A binder to this site on chloramphenicol acetyltransferase has to satisfy two kinds of chemistry at once. Aromatic and aliphatic side chains, which gain from being covered, lie beside charged groups, which are costly to take out of water without a polar partner. The binder here was a nanobody, numbered sequentially along its chain rather than by an antibody scheme. All structures and binding effects below were predicted by computation, and none was measured.

Target sequence: MKYLDVDTWNRKQHYTHFKSLENPSFAVTVNVDVTKVYKKAQKEEHPFFVLYLHACLKALNSVENFRYRIHDDKIAIYDVIHASATIARKDNTFGFSFINFEEDFYLFNENFKKEKKRILNSTDLFPPINSDDCMYCSALPWFSFTGHKEPVSGVKNDSIPKLAFGKTFIEKDQLKMPVAITVNHALVDGYHIGLFFEEFQSQLDKNT

Starting nanobody: EVQLVESGGGLVQAGGSLRLSCVASGITSRLRFMAWYRQPPGNERDWVATIDGDGSLYADSVKGRFTVSRDNAKNTLYLQMNSLEPEDTATYYCWDEDNEIWGQGTLVTVSS

Computed backbone of the complex, before any changes:
């Protein structure tokens, strides 16, 4: 982890302006093509969720601004962002996971299985390790949303990106999935979201 | 709560056609991911086709020969299989993804 030199940052004025707003967050919803990942999940018996979550984490880690976090008056730059996904329990509640990122899908999937087992065997809401070097993400498999809004805690300088993955749907010959991302505009512009979705789609179209 | 029963399997010669049916009971859902899988003798279960509403996806090996469809009024999933080849010989299963329930299967044998 390093700190950004805000005084030499070309977004210094943008950061200062947006940080001063009561609610600097904004959200974008995009449908991504998950056809290849779905077919891979079927053929190789890997969890569909973990395949696209891994692709998402690769894409998020590829855009530096999503690795920024606001710590008081400083901007931290993390080397790696992990996943804090909601995992459903049989009683229709959920827990937050903390899934360490691994470039290798198999290792990442083992991290996911470990966290899933912990959550299914407990009633705790939060993981034992709950740091801000993550993205918050939820699968919402019940509906194919066209818009999405995350709850706001009122915590000043909340800079953790928040992702929601909606119910897939078939359009023509493609399986689409709505993906919403909510970010702090003090750190992230629409341009960076564009880079993220471009890389995310590239990762979804690749092998594991 | 949900039960799936496949039918329509049998012996057919190469180049022939069959239509499989999968009747769902206890279902009240409007649009669900329903799918066909097949298990060739001595092999793993392979995905064949998926339907969600009016949209469909196919495995490359069956695209253009097989058509999945659904009659919502009858709660029935269909698989129309044309231009059958010996490699299509398998037990065919329907799958309800939302309820995670398999049918019992129906055997299709394609002879040379």
């Amino acid at each position: 982890m390093k700190y950004l030199d805000v005084d030499t940052w070309n977004r210094k004025q943008h950061y200062t302006h947006f940080k001063s707003l009561e609610n600097p967050s904004f959200a974008v919803t995009v449908n991504v093509d998950v056809t290849k990942v779905y077919k891979k999940a079927q053929k190789e018996e890997h969890p569909f969720f973990v395949l696209y979550l891994h692709a998402c984490l690769k894409a998020l880690n590829s855009v530096e601004n999503f690795r920024y976090r606001i710590h008081d008056d400083k901007i931290a730059i993390y080397d790696v962002i992990h996943a804090s996904a909601t995992i459903a329990r049989k009683d229709n509640t959920f827990g937050f996971s903390f899934i360490n990122f691994e470039e290798d899908f198999y290792l990442f999937n083992e991290n996911f299985k470990k966290e899933k087992k912990r959550i299914l065997n407990s009633t705790d809401l939060f993981p034992p390790i709950n740091s801000d070097d993550c993205m918050y993400c939820s699968a919402l498999p019940w509906f194919s949303f066209t818009g999405h809004k995350e709850p706001v805690s009122g915590v000043k300088n909340d800079s953790i990106p928040k992702l929601a993955f909606g119910k897939t749907f078939i359009e023509k010959d493609q399986l689409k999935m709505p993906v919403a991302i909510t970010v702090n505009h003090a750190l992230v512009d629409g341009y960076h979201i564009g880079l993220f979705f471009e890389e995310f789609q590239s990762q979804l179209d690749k092998n594991t | 709560e949900v039960q799936l029963v496949e039918s329509g399997g049998g012996l057919v010669q190469a180049g022939g056609s069959l239509r499989l049916s999968c009747v769902a009971s206890g279902i009240t859902s409007r649009l669900r991911f329903m799918a066909w899988y097949r298990q060739p003798p001595g092999n793993e279960r392979d995905w064949v086709a998926t339907i969600d509403g009016d949209g469909s996806l196919y495995a490359d090996s069956v695209k253009g020969r097989f058509t999945v469809s659904r009659d919502n009024a009858k709660n029935t999933l269909y698989l129309q299989m044309n231009s059958l080849e010996p490699e299509d010989t398998a037990t065919y299963y329907c799958w309800d993804e939302d309820n995670e329930i398999w049918g019992q299967g129906t055997l299709v044998t394609v002879s040379s």

The site comprised helical residues (Tyr38, Lys39, Gln42), strand residues (Phe169, Ile170, Gln174, Leu175) and loop residues (Glu45, Trp142, Lys167, Thr168, Asp173). In the starting model, the nanobody met the helical part largely through its framework: Trp47 lay against target Tyr38, Lys39 and Gln42, and Tyr37 hydrogen-bonded to Gln42. Binder Asp60 and Lys63 formed salt bridges with target Lys39 and Asp173, respectively, while binder Glu44 sat near the like-charged Glu45. CDR2 reached across Tyr38 and Ile170.

Each step was compared with the parent sequence, the best design up to that point. Substitutions always refer to the nanobody.

## Step 1

The first variant combined Arg30→Asp + Phe33→Leu + Asp54→Gly + Ser56→Ala. In CDR1, Phe33 had rested against target Leu175; in CDR2, Ser56 had grazed Ile170 and Asp173. Arg30 and Asp54 had no lasting contact.

Predicted binding was stronger, and this became the parent sequence. Leu33 only brushed target Thr168, Gly54 came just within reach of Ile170, Ala56 kept the serine's light contacts, and Asp30 made none. Smaller side chains may have let the loops settle against the target, but no single substitution could be credited.

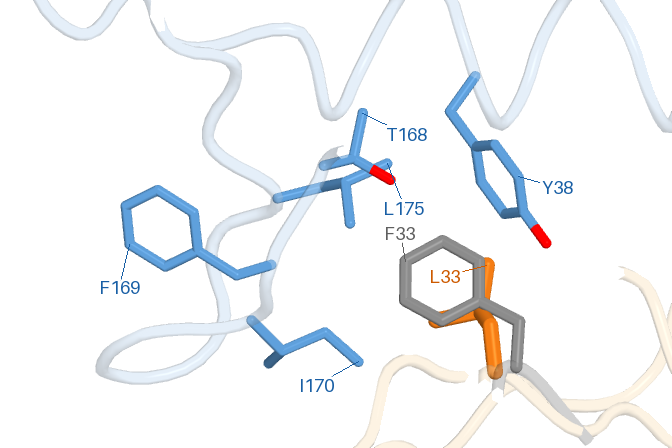
Phe33→Leu near target Tyr38, Thr168, Ile170 and Leu175, with the old side chain gray, the new one orange and target residues blue, as in all close-ups. Throughout, dashed lines are the polar contacts of just the one model drawn; a bond that most other predictions lack is treated as absent in the text.

## Step 2

Arg32→His + Leu33→Lys + Asp52→Asn altered two loops. Arg32 and Leu33 had lightly touched target Lys167 and Thr168, respectively. Asp52, in CDR2, had lain against Ile170 and hydrogen-bonded to its backbone.

The variant scored far below the parent sequence. His32 lost contact, and Asn52 merely skimmed target Thr168, Phe169 and Ile170. New hydrogen bonds, from Lys33 to Thr168 and from the backbone of binder Leu31 to Lys167, evidently did not compensate. A carboxylate accepts a bond from a backbone NH more strongly than a neutral amide does, which may explain part of the loss.

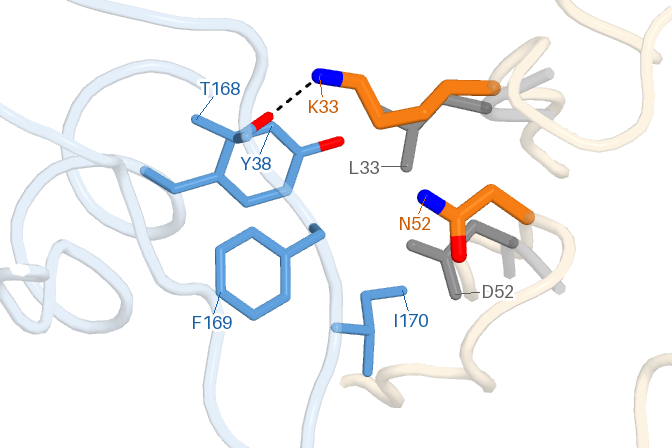
Asp52→Asn and Leu33→Lys beside target Tyr38, Thr168, Phe169 and Ile170.

## Step 3

Next came Ile51→Ala + Gly54→Lys + Leu57→Met + Asp98→Tyr. Ile51 and Gly54 had bordered target Ile170, and Leu57 had nestled among Tyr38, Ile170, Asp173, Gln174 and Leu175. Asp98, in CDR3, had formed a salt bridge with Lys167.

The set came out behind in the prediction. Met57 and Ala51 kept their predecessors' contacts, but Lys54 and Tyr98 found no steady partner. Binder Leu33 gained packing with Tyr38 and Leu175, and Lys63 paired with Asp173, while Tyr37 lost its bond to Gln42 and Trp47 left Tyr38. Removing the charge that complemented Lys167 was a plausible cause, as was the framework shift.

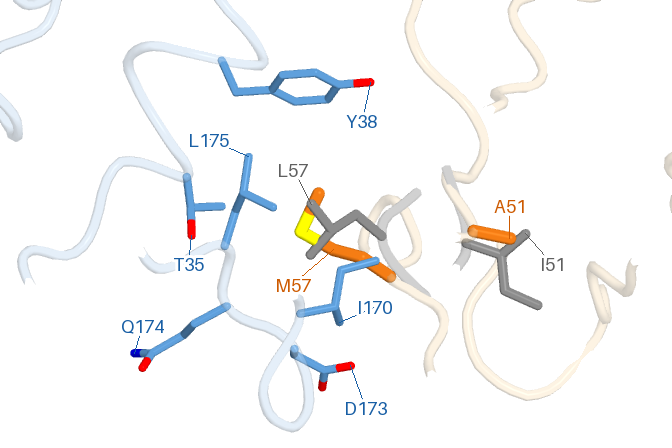
Leu57→Met and Ile51→Ala with target Tyr38, Ile170, Asp173, Gln174 and Leu175.

## Step 4

Gly54→Ala + Gly55→Ile + Leu57→Asp fell entirely within CDR2. Both glycines had been at the edge of target Ile170, next to the patch covered by Leu57.

A large predicted loss followed, and the complex could not be modelled reliably. An aspartate at 57 would probably have placed a negative charge against nonpolar side chains and near target Asp173. Replacing the glycines may also have strained the turn.

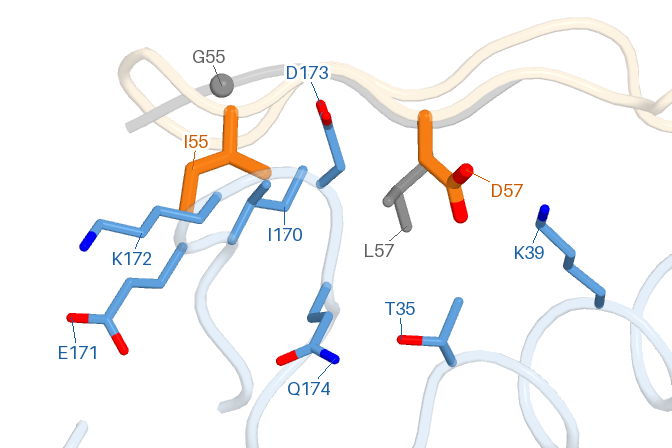
Leu57→Asp and Gly55→Ile, overlaid on the parent's pose near target Lys39, Ile170, Asp173 and Gln174.

## Step 5

Aromatic rings were introduced by Asp52→Tyr + Ala56→Tyr + Glu97→Phe. Asp52 had held the target's Ile170 backbone, Ala56 had grazed Ile170 and Asp173, and Glu97 in CDR3 had just reached Tyr38.

These substitutions were expected to reduce affinity sharply. No trustworthy binding geometry emerged, but the rings may have been too bulky, and the carboxylate at 52 was again missing.

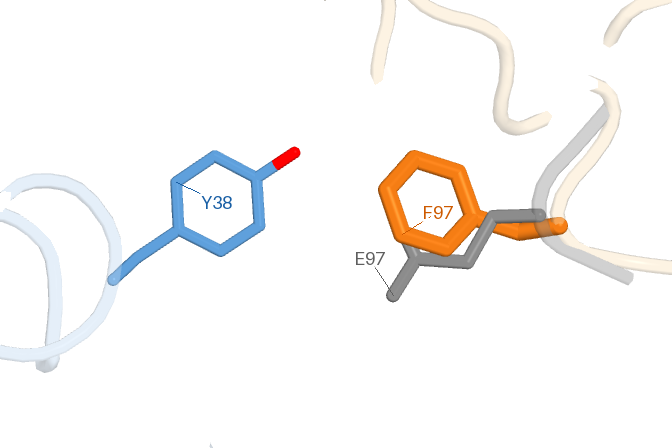
Glu97→Phe, superimposed on the parent's pose beside target Tyr38.

## Step 6

In Ile51→Lys + Asp52→Asn + Gly55→Ala, every replaced residue had adjoined target Ile170, Asp52 closely and the others marginally.

Predicted binding was much weaker, and the nanobody's placement was uncertain. The result resembled that of step 2, which shared Asn52. However, position 51 usually points into a nanobody's core, so a lysine there might itself have unsettled CDR2.

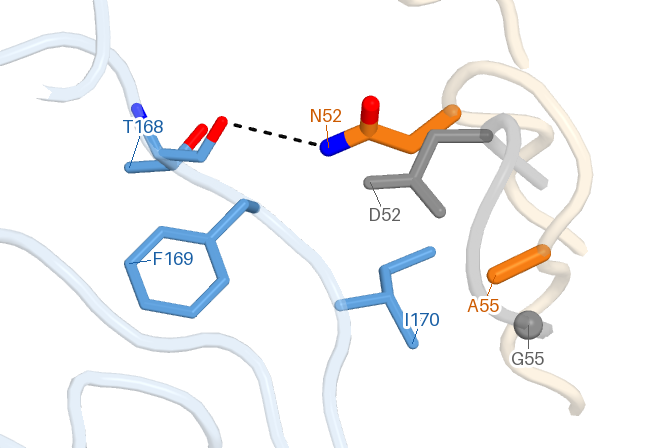
Asp52→Asn and Gly55→Ala near target Thr168, Phe169 and Ile170.

## Step 7

This variant carried Leu31→Met + Ile51→Leu + Leu57→Arg + Tyr58→Phe. Leu31 had lacked a steady partner, Ile51 had brushed target Ile170, Leu57 had filled the patch between Tyr38 and Leu175, and the Tyr58 backbone had hydrogen-bonded to Lys39.

It fell far behind in the prediction, without a dependable model of the complex. Arg57 was the likeliest cause, since it brought a long, charged side chain to a largely nonpolar spot. The other substitutions were conservative, and phenylalanine could in principle make the same backbone bond.

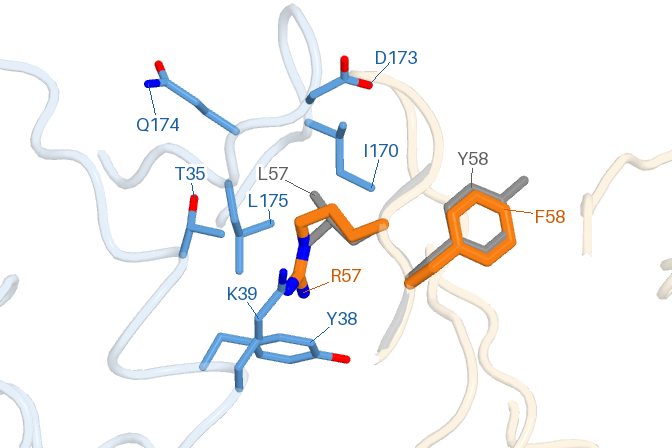
Leu57→Arg and Tyr58→Phe, placed on the parent's pose with target Tyr38, Lys39, Ile170 and Asp173.

## Step 8

Leu31→Asp + Met34→Leu + Glu100→Asp changed CDR1 and CDR3 residues that had made no persistent contact with the target.

The variant scored above the parent sequence and replaced it. Asp31 lightly touched target Lys167, and binder Leu33 now packed against Ile170; Leu34 and Asp100 stayed off the interface. An acidic group near the lysine may have helped, although no salt bridge from Asp31 appeared and its effect was not isolated.

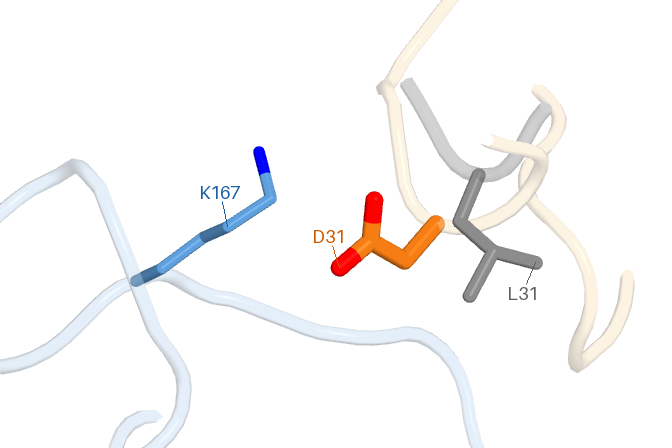
Leu31→Asp next to target Lys167.

## Step 9

CDR2 received Thr50→Asp + Ile51→Tyr + Leu57→Gly. Thr50 had both packed against and hydrogen-bonded to target Tyr38. Leu57 had shared that ring, and Ile51 had bordered Ile170.

The predicted loss was large, and no binding mode could be assigned with confidence. Glycine would have left the leucine's space empty, while aspartate would have put a charge against the tyrosine, so Tyr38 probably lost much of its cover.

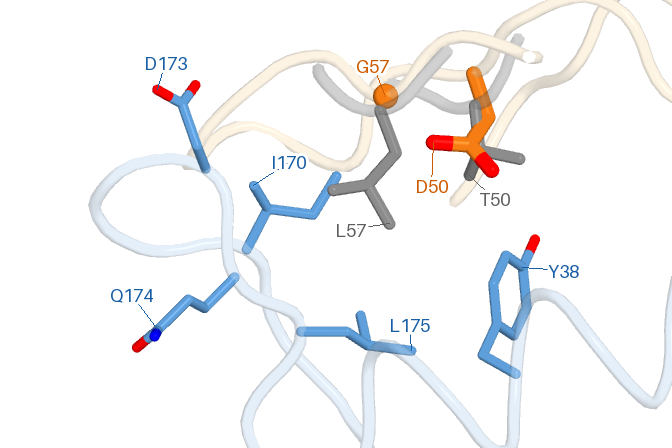
Leu57→Gly and Thr50→Asp, overlaid on the parent's pose around target Tyr38, Ile170 and Leu175.

## Step 10

Asp31→Tyr + Thr50→Lys + Glu97→Val + Asp98→Ser involved all three CDRs. Asp31 had been near target Lys167 and Asp98 had paired with it. Thr50 and, in this parent, Glu97 had hydrogen-bonded to Tyr38.

Binding was predicted to be far weaker, with the docking left unresolved. The variant presumably lost polar partners for both Tyr38 and Lys167, and Lys50 may have been too long for the threonine's space.

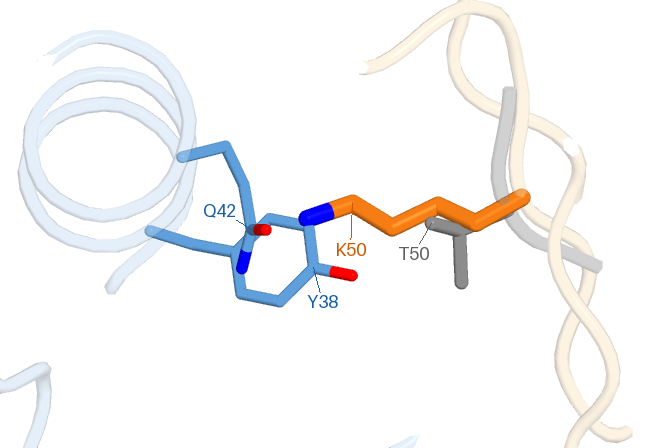
Thr50→Lys, set onto the parent's pose near target Tyr38 and Gln42.

## Step 11

The substitutions were Asp52→Asn + Gly55→Ala + Ala56→Lys. Asp52 had bonded to the target's Ile170 backbone, Gly55 had grazed that residue, and Ala56 had grazed both it and Asp173.

The design scored far below its parent and gave no reliable complex. It repeated Asn52 and Ala55 from step 6 while leaving Ile51 intact. That strengthened the suspicion against this pair, although Lys56 may also have contributed.

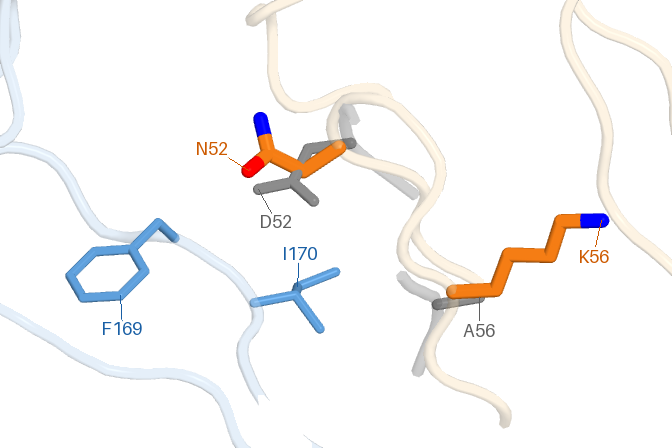
Asp52→Asn and Ala56→Lys beside target Phe169 and Ile170.

## Step 12

Gly54→Asn + Leu57→Arg + Asp98→Gln replaced a marginal neighbor of target Ile170, the leucine spanning Tyr38 and Ile170, and the salt-bridge partner of Lys167.

A steep drop in affinity was expected, and the modelled orientation was doubtful. As in step 7, arginine seemed a poor substitute for leucine, whatever attraction target Asp173 offered. Neutral Gln98 could not have preserved the ion pair.

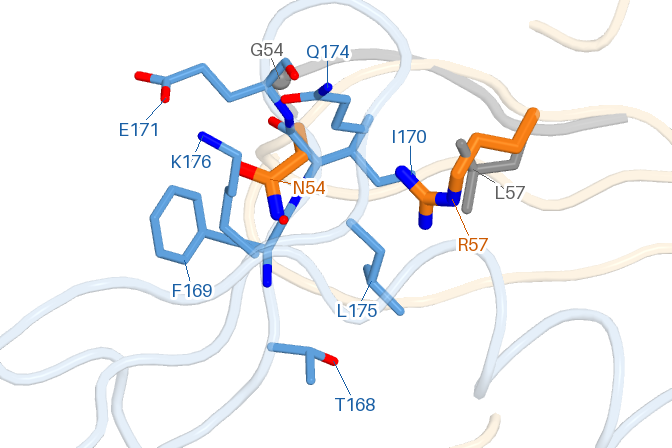
Leu57→Arg and Gly54→Asn, superimposed on the parent's pose near target Ile170, Gln174 and Leu175.

## Step 13

Thr28→Ile + Ser29→Pro altered adjacent CDR1 residues, neither of which had been in steady contact with the target.

The pair produced a predicted gain and was carried forward. Neither new residue engaged the target, so direct contacts did not explain the result. Proline restricts the backbone and may have helped hold CDR1 in a suitable shape.

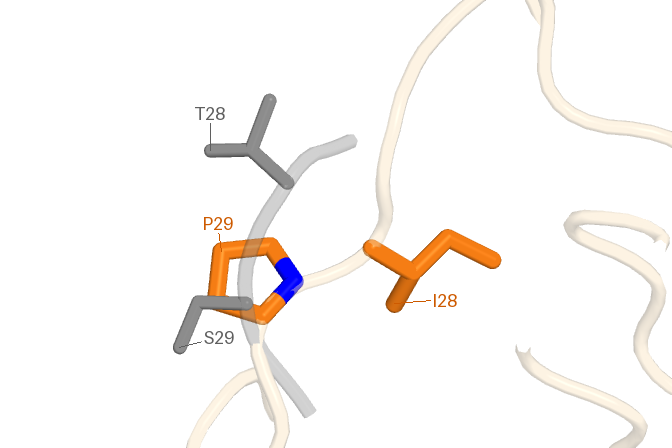
Thr28→Ile and Ser29→Pro, with the old binder laid onto the new pose and no target residue close enough to draw.

## Step 14

The next set was Asp31→Phe + Ile51→Thr + Asp52→Val + Asp98→Glu. Asp31 by now lay against target Lys167 and hydrogen-bonded to it through the binder's backbone, while Asp98 supplied the salt bridge. Asp52 still bonded to the Ile170 backbone, with Ile51 nearby.

The variant came out far behind in the prediction. Phe31 packed against target Pro141, Trp142 and Lys167, and Val52 against Ile170, but neither kept its predecessor's hydrogen bond. Thr51 and Glu98 had no stable contact. Binder Leu33 left Ile170 and Glu97 lost its bond to Tyr38, although Tyr37 and Trp95 gained packing with Gln42 and Lys63 paired with Asp173. The added nonpolar contact apparently could not replace the polar links, and a negative charge at 98 did not by itself secure the salt bridge.

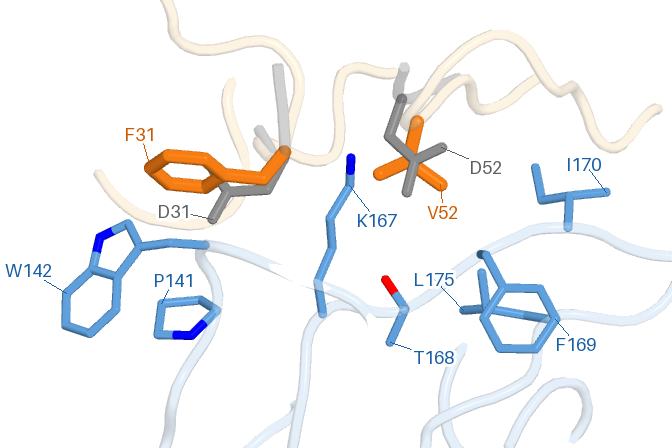
Asp31→Phe and Asp52→Val near target Pro141, Trp142, Lys167 and Ile170, with the old binder laid onto the new pose.

## Step 15

Asp31→Glu + Gly55→Leu + Ala56→Leu + Leu57→Gln changed a partner of target Lys167, the small residues flanking Ile170, and the leucine reaching from Tyr38 to Leu175.

Predicted binding was much weaker, and no convincing complex was obtained. Glutamine probably suited the patch less well than leucine, and the larger residues at 55 and 56 may have crowded the turn.

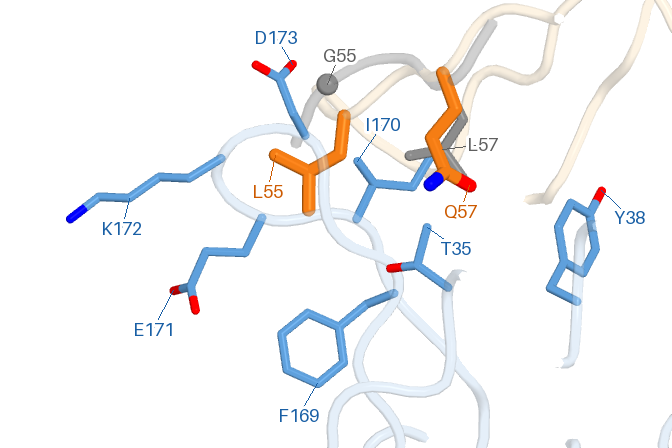
Leu57→Gln and Gly55→Leu, overlaid on the parent's pose near target Tyr38, Ile170 and Asp173.

## The resulting design and what the site favors

The best design was that of step 13, which retained the substitutions of steps 1 and 8. It scored far above the starting nanobody, with moderate confidence in the modelled interface.

Final sequence: EVQLVESGGGLVQAGGSLRLSCVASGIIPDDRLLAWYRQPPGNERDWVATIDGGGALYADSVKGRFTVSRDNAKNTLYLQMNSLEPEDTATYYCWDEDNDIWGQGTLVTVSS

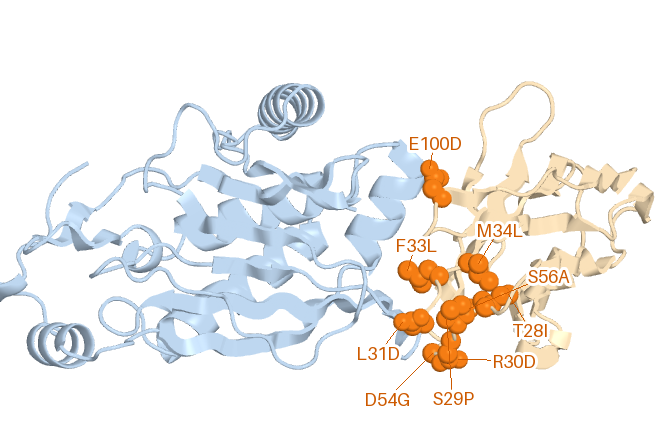
The final complex, with the target pale blue, the nanobody pale orange and side chains that differ from the start shown as orange spheres.

The predictions favored nonpolar cover over target Tyr38 and Ile170, bordered by well-placed polar groups. Binder Leu57 spanned that patch, supported by Trp47 on Tyr38 and Leu33 on Ile170. Variants with a charged, polar or absent side chain at 57 all lost heavily in the prediction, whereas the one with methionine kept the contacts and lost less.

The preferred polar partners were Asp52 for the target's Ile170 backbone, Thr50 and Glu97 for Tyr38, and Asp98 with Asp31 for Lys167. Binder Tyr37 and the Tyr58 backbone held Gln42 and Lys39. The proximity of binder Glu44 to target Glu45 remained, and no substitution tested it.

Because substitutions came in groups, these preferences are inferences. They argue for keeping Ile51 and small residues at 54 to 56, including Gly55, and against replacing Asp52 or Asp98, even conservatively, or trading hydrogen bonds for bulk. The predicted gains came mostly from changes at the rim of the interface or beyond it, with the CDR2 anchors left intact.